A tryptophan near the N-terminus of the target, a PadR N-terminal domain-containing transcription regulator from Chloroflexota, stands out in a site rich in arginines. The starting design, an 83-residue minibinder, surrounds it with side chains from two strands and a helix.

Target sequence: MPRHKRGWSIEGGHRREKRRTPLTVALVEPALLFLINKKERHGYALITALKELGITSIHPSVVYRTLRHMEALGWIDSEWDTENVQGPPRKVFKLSEQGKAAHQTWQEELAKAQKSIHILLEPASEK

Starting binder: HNIRITILGTEILTLVNDDGERAIVKLVYALIEDPEKDKESFLVIIYIKKEGGDNIKEVVIEIEDELTDDELFDIVDKYYDEL

The predicted pose of the binder on its target:
Amino acid sequence: MPRHKRGWSIEGGHRREKRRTPLTVALVEPALLFLINKKERHGYALITALKELGITSIHPSVVYRTLRHMEALGWIDSEWDTENVQGPPRKVFKLSEQGKAAHQTWQEELAKAQKSIHILLEPASEK
Amino acid sequence: HNIRITILGTEILTLVNDDGERAIVKLVYALIEDPEKDKESFLVIIYIKKEGGDNIKEVVIEIEDELTDDELFDIVDKYYDEL
Repeated sequence: MPRHKRGWSIEGGHRREKRRTPLTVALVEPALLFLINKKERHGYALITALKELGITSIHPSVVYRTLRHMEALGWIDSEWDTENVQGPPRKVFKLSEQGKAAHQTWQEELAKAQKSIHILLEPASEK
Repeated sequence: HNIRITILGTEILTLVNDDGERAIVKLVYALIEDPEKDKESFLVIIYIKKEGGDNIKEVVIEIEDELTDDELFDIVDKYYDEL
């Protein structure tokens, strides 16, 4: 007769810091647009730059999936850079004109969200 | 054409089961960039051994997101008795 599977747990705590929330995930797209708008970057550089922005709980595959989605929407273009890298080519991303518009739209939405977040963070006293 | 492999990070964990048995697990995360196929892939390489043992099982999995704890536990449980 087959045995029941054993239960396993991680000794000594968590595998990773667990800050991946719907809010963090929602910031990936506008953060990528912001970063690519400043300059062309390859995907690994974008992963590093996201961490520097404080977006640290996002798996690199999520970043690349977001990049592919933005490319499908026509917001970014990609090409393999063979001339400016050591070793095998790297895929470089740049902002299209539609991507510049998407970046602008996100800036406006983030400004609205900032006002809402400010209200949400007010003390519970009635005014 | 050349494939670029980038090591994204590693984790080393100790897992313990209901019987008090322990496994040492090392996870290596890699990005594979293949310009000929215009493709980026993410792999996790999982090395599993019994605590105190010398036998190591290597499992290579293409992933679309981080492995969950339950997915990792299922893999470890599957191979533990071979070690």

All structures and binding effects described here are calculated, not measured. That tryptophan is target W8, and its strand pairs with the binder's first strand. Elsewhere, the binder's sheet covers target Y44, P60 and Y64 and reaches target W80 and K91. Each variant is compared with the parent, the best design so far, and mutations always refer to the binder.

I3V+D38E+E40H is predicted to weaken binding. On the third strand, E38 loses the hydrogen bond to target W80 and the salt bridge to K91. H40 still rests against target Y64 but gives up salt bridges to R68 and K91. Position 3 stays peripheral, so lost charge pairing is a plausible cause.

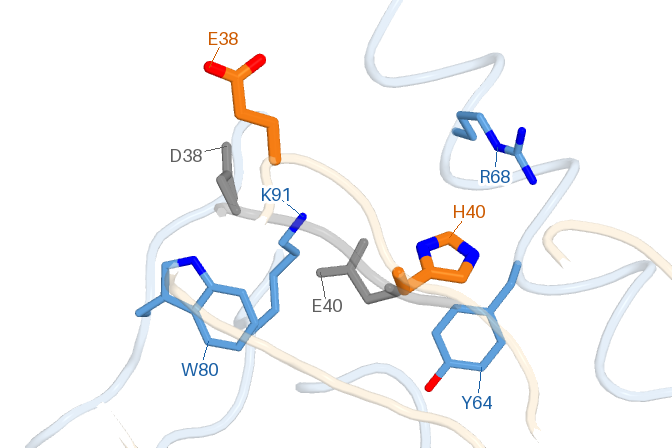
E40H and D38E, with old side chains gray, new ones orange, and target Y64, R68, W80 and K91 blue. Each close-up shows one of several predicted models, with close polar atoms joined by dashes; a bond that most other predictions lack is treated as absent in the text.

L27Y+E40I+E66D leaves predicted affinity about the same. I40 replaces its salt bridges with packing against target K91 while keeping Y64. Loop residue D66 trades a salt bridge with target R15 for a hydrogen bond to H59, and Y27 finds no lasting partner. The acid at 40 can apparently be spared in this combination.

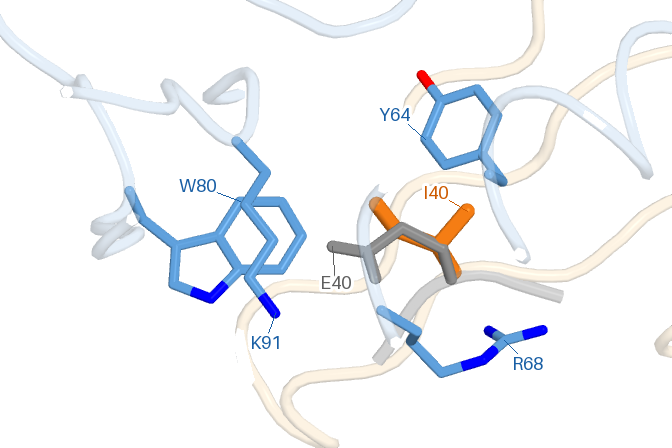
E40I beside target Y64, R68 and K91.

D65R+E66S also makes little difference in silico. These loop positions lose salt bridges to target R15, R20 and R65, but binder E64 forms one with target R65, which may compensate.

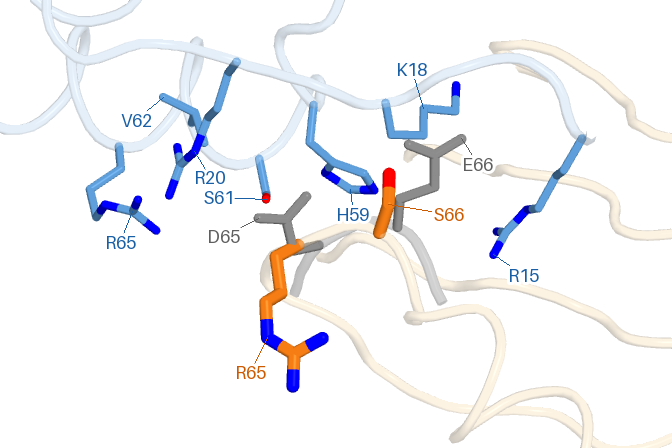
D65R and E66S near target R15, R20, H59 and R65.

With V16W+E66Q, predicted binding holds steady. W16 keeps the backbone hydrogen bond to target S9 and adds packing against S9 and E11, while Q66 loses the salt bridge to target R15. The effects may cancel, or both may be small.

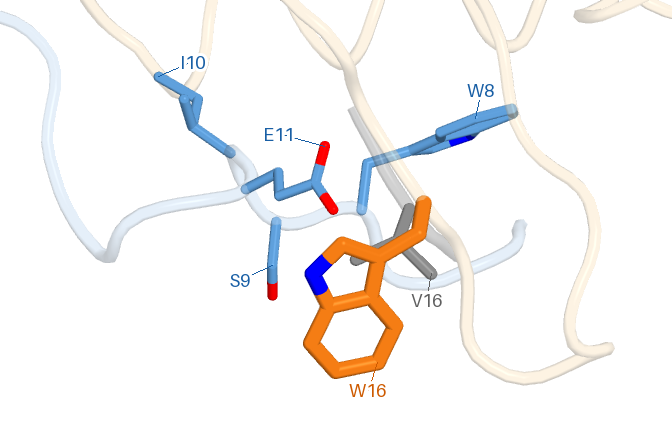
V16W alongside target S9 and E11.

P35A+D38N+E40D is predicted to strengthen binding and becomes the parent. A35 retains packing against target W80 and P89, and N38 keeps the hydrogen bond to W80 without the K91 salt bridge. The shorter D40 leaves target Y64, still pairs with K91, and meets R68 through a backbone hydrogen bond. Binder L8 gains contact with target I47 and Y64, suggesting that the sheet settles differently, though no single mutation can be credited.

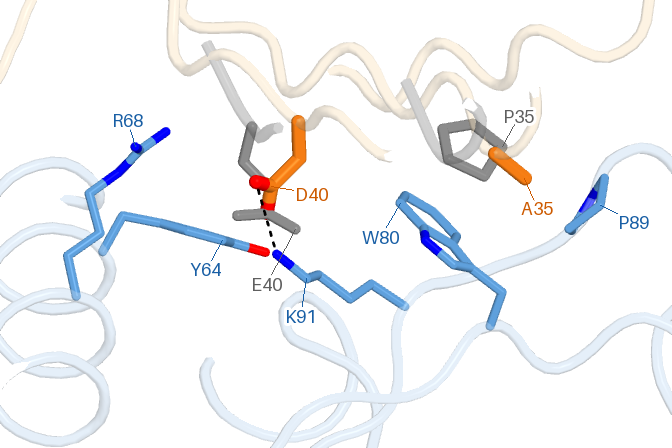
E40D and P35A with target R68, W80, P89 and K91.

N17Y+E33L+D40E is strongly disfavored by the calculation, which yields no reliable bound arrangement. In the parent, N17 lies against target R6 and W8, while E33 touches target W80 and R90 and hydrogen-bonds to the K91 backbone. Leucine's side chain cannot make that bond, and tyrosine may crowd its site. D40E restores the starting glutamate, making it a less likely sole cause.

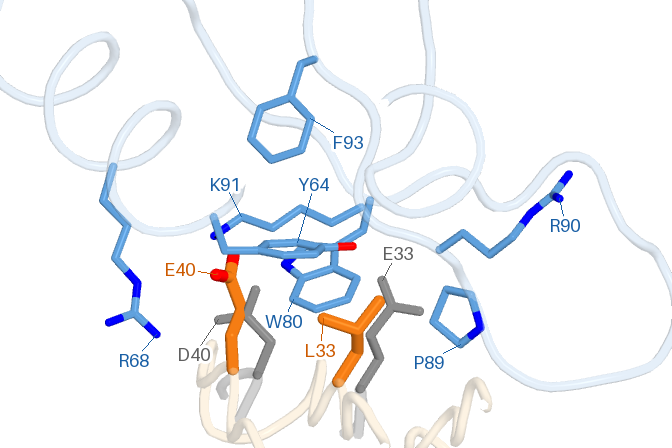
D40E and E33L near target R68, W80, R90 and K91.

Predicted affinity decreases with D40A+D65N+F73V. A40 loses its polar links to target R68 and K91, and N65 holds target R65 by a hydrogen bond instead of a salt bridge. In the helix, F73 spans target W8, S9 and I10, whereas valine reaches only W8. Reduced charge pairing and reduced coverage could both contribute.

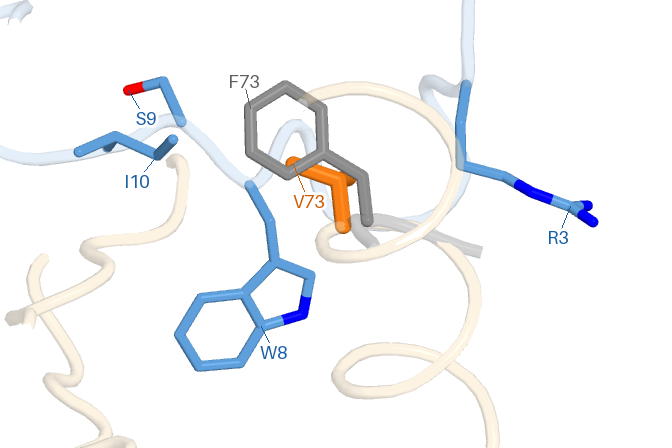
F73V facing target W8, S9 and I10.

I3V+Y80W is expected neither to help nor to hurt. Position 3 still only grazes target P88, and the new helix tryptophan lies against target R6 and W8 as tyrosine does. The larger ring seems to add little.

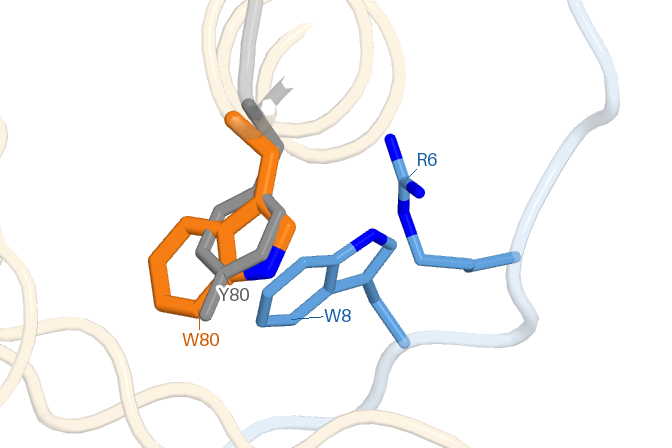
Binder Y80W beside target R6 and W8.

The calculation puts N17S+E58M level with the parent. Serine, small and polar like asparagine, preserves the contacts with target R6 and W8. Position 58, on the fourth strand, has no persistent target contact with either side chain.

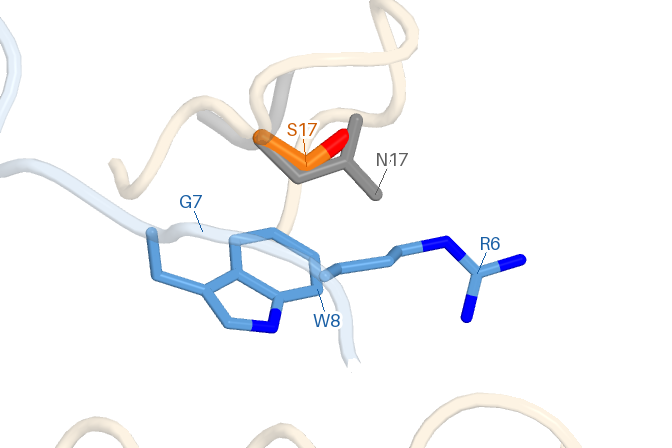
N17S next to target R6, G7 and W8.

R4W+F42L outperforms the parent in silico, and both mutations are carried forward. On the first strand, R4 places a positive charge close to target R90. Tryptophan removes that likely repulsion, keeps the packing against target P88 and R90 and the hydrogen bond to the P88 backbone, and adds contact with G87. L42 stays on target P60 and S61 but leaves Y64. Target R90 also gains a hydrogen bond with binder T6 and a salt bridge with binder E33. A better environment for R90 is an attractive explanation, although the share due to F42L is unknown.

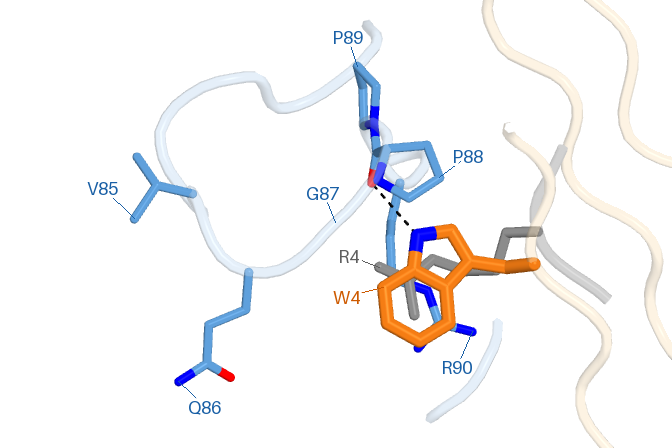
R4W against target G87, P88 and R90.

L8H+E33Y+V76S is expected to hurt badly, and no dependable complex emerges. In the parent, L8 contacts target I47 and P60, V76 contacts target W8, and E33 pairs with target R90. Making two hydrophobic contacts polar while removing that charge plausibly disturbs several parts of the interface at once.

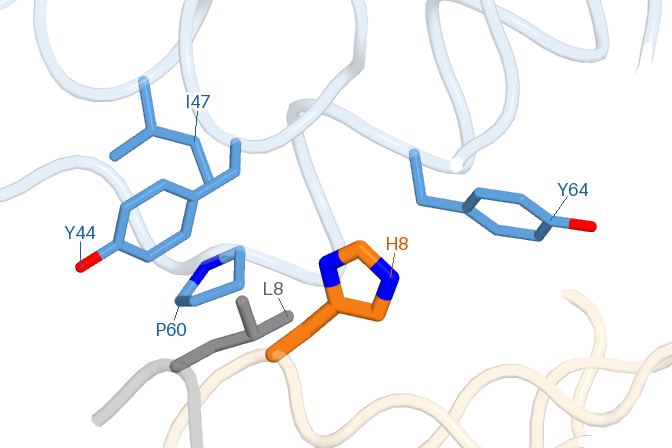
L8H among target Y44, I47, P60 and Y64.

For D34F+D69N, predicted affinity drops sharply, and the binder's placement is again uncertain. Neutralizing helix residue D69 removes its means of forming a salt bridge with target R16. D34 only brushes target W80, so its contacts explain little. Losing two acids may also reduce attraction to this basic surface.

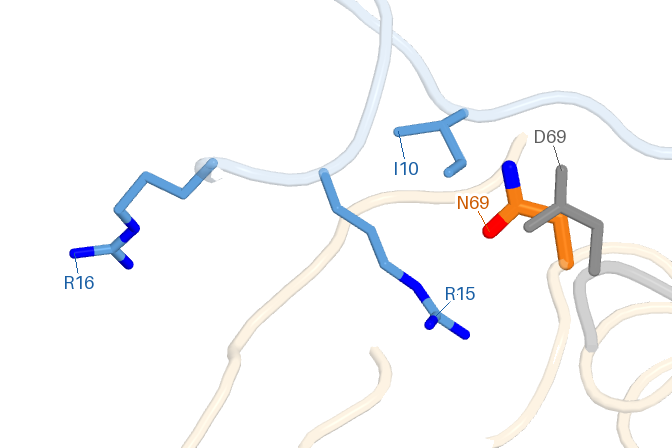
D69N near target I10, R15 and R16.

D19E+Y80W performs much like the parent in silico. Loop position 19 goes from marginal contact with target R6 to none that lasts, and tryptophan at binder position 80 again reproduces tyrosine's packing against target R6 and W8.

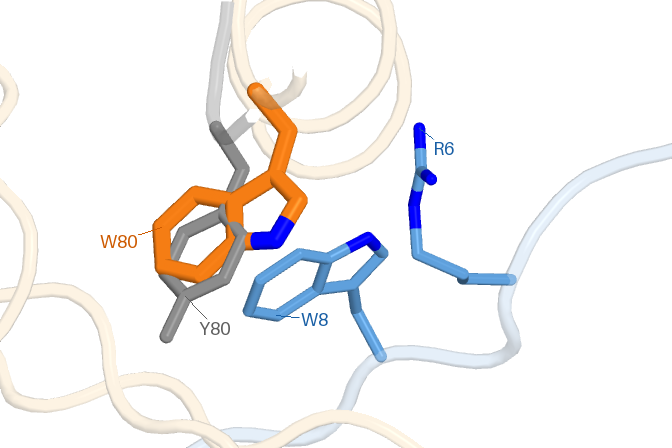
Binder Y80W with target R6 and W8.

T14N+N17L is disfavored by the calculation. N14 maintains backbone pairing with target E11 but loses threonine's packing against it. L17 adds contact with target G7 to those with R6 and W8, while binder E21 loses its salt bridge to target R6. That bridge also disappears in neutral variants, so it is unlikely to explain the decline alone.

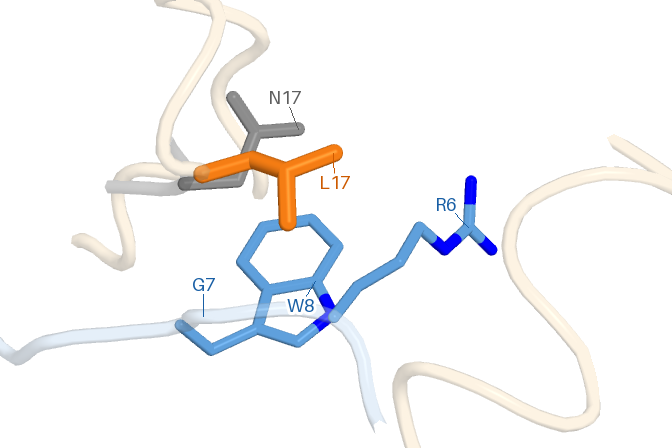
N17L beside target R6, G7 and W8.

T6L+L15V is predicted to weaken binding greatly. Lacking threonine's hydroxyl, L6 touches target R90 without a hydrogen bond, and both it and binder L31 lose target Y44. V15 keeps target W8 and gains I10, but binder A23 loses W8. These modest first-strand changes may therefore unsettle two separate patches.

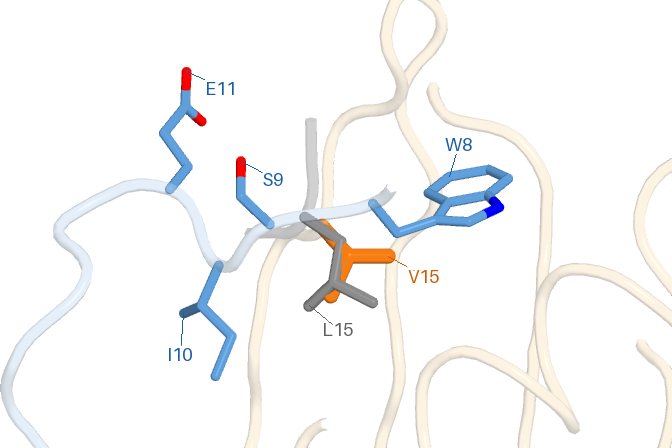
L15V alongside target W8 and I10.

W4R+D40A+Y80W underperforms in silico. R4 brings positive charge back beside target R90, which loses its hydrogen bond with binder T6, and A40 forfeits salt bridges to target R68 and K91. Y80W preserves its contacts and appears in neutral variants, so positions 4 and 40 are the likelier causes.

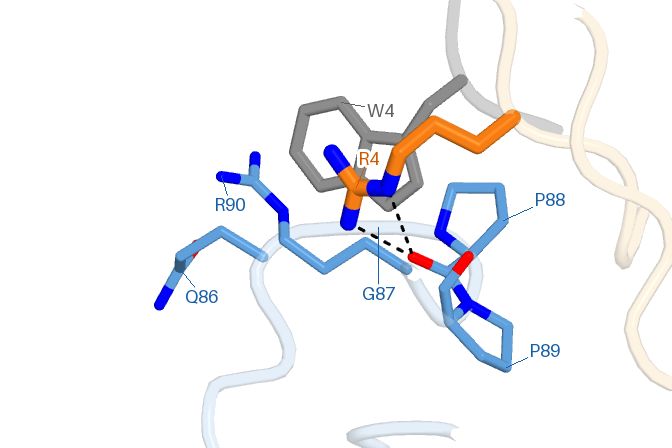
W4R near target G87, P88 and R90.

The best design carries R4W+P35A+D38N+E40D+F42L. The calculation strongly favors it over the start and models its interface with confidence.

Final binder: HNIWITILGTEILTLVNDDGERAIVKLVYALIEDAEKNKDSLLVIIYIKKEGGDNIKEVVIEIEDELTDDELFDIVDKYYDEL

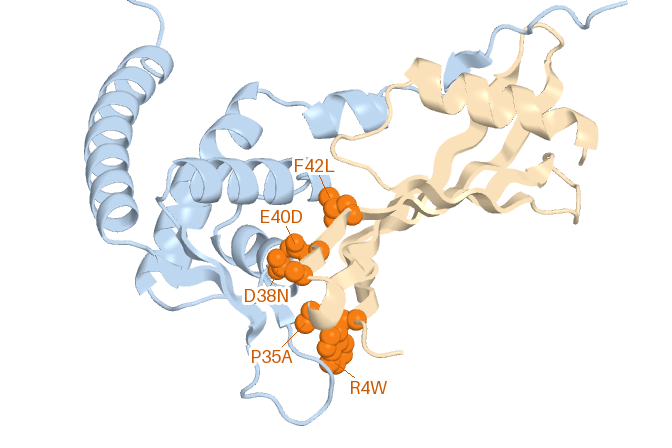
The final complex, with the target pale blue, the binder pale orange and side chains that differ from the start as orange spheres.

The predictions favor a binder that pairs its backbone at positions 14, 16 and 18 with target E11, S9 and G7, and encloses target W8 with hydrophobic side chains: L15, A23, F73, V76 and either tyrosine or tryptophan at 80. Nearby, a small polar residue appears to suit binder position 17. Across the sheet, nonpolar binder residues L8, L31 and L42 cover the patch formed by target Y44, I47, P60 and Y64.

Around target R90, the favored arrangement is an uncharged aromatic at binder position 4, a hydroxyl at 6 and an acid at 33. Aspartates at binder positions 40 and 69 complement target R68, K91 and R16, while the loop acids at 65 and 66 appear more negotiable. Because the mutations come in groups, these preferences remain inferences. Together they argue against placing positive charge beside target R90, shrinking or polarizing the hydrophobic contacts, and giving up the polar interactions of binder T6, E33 and D69.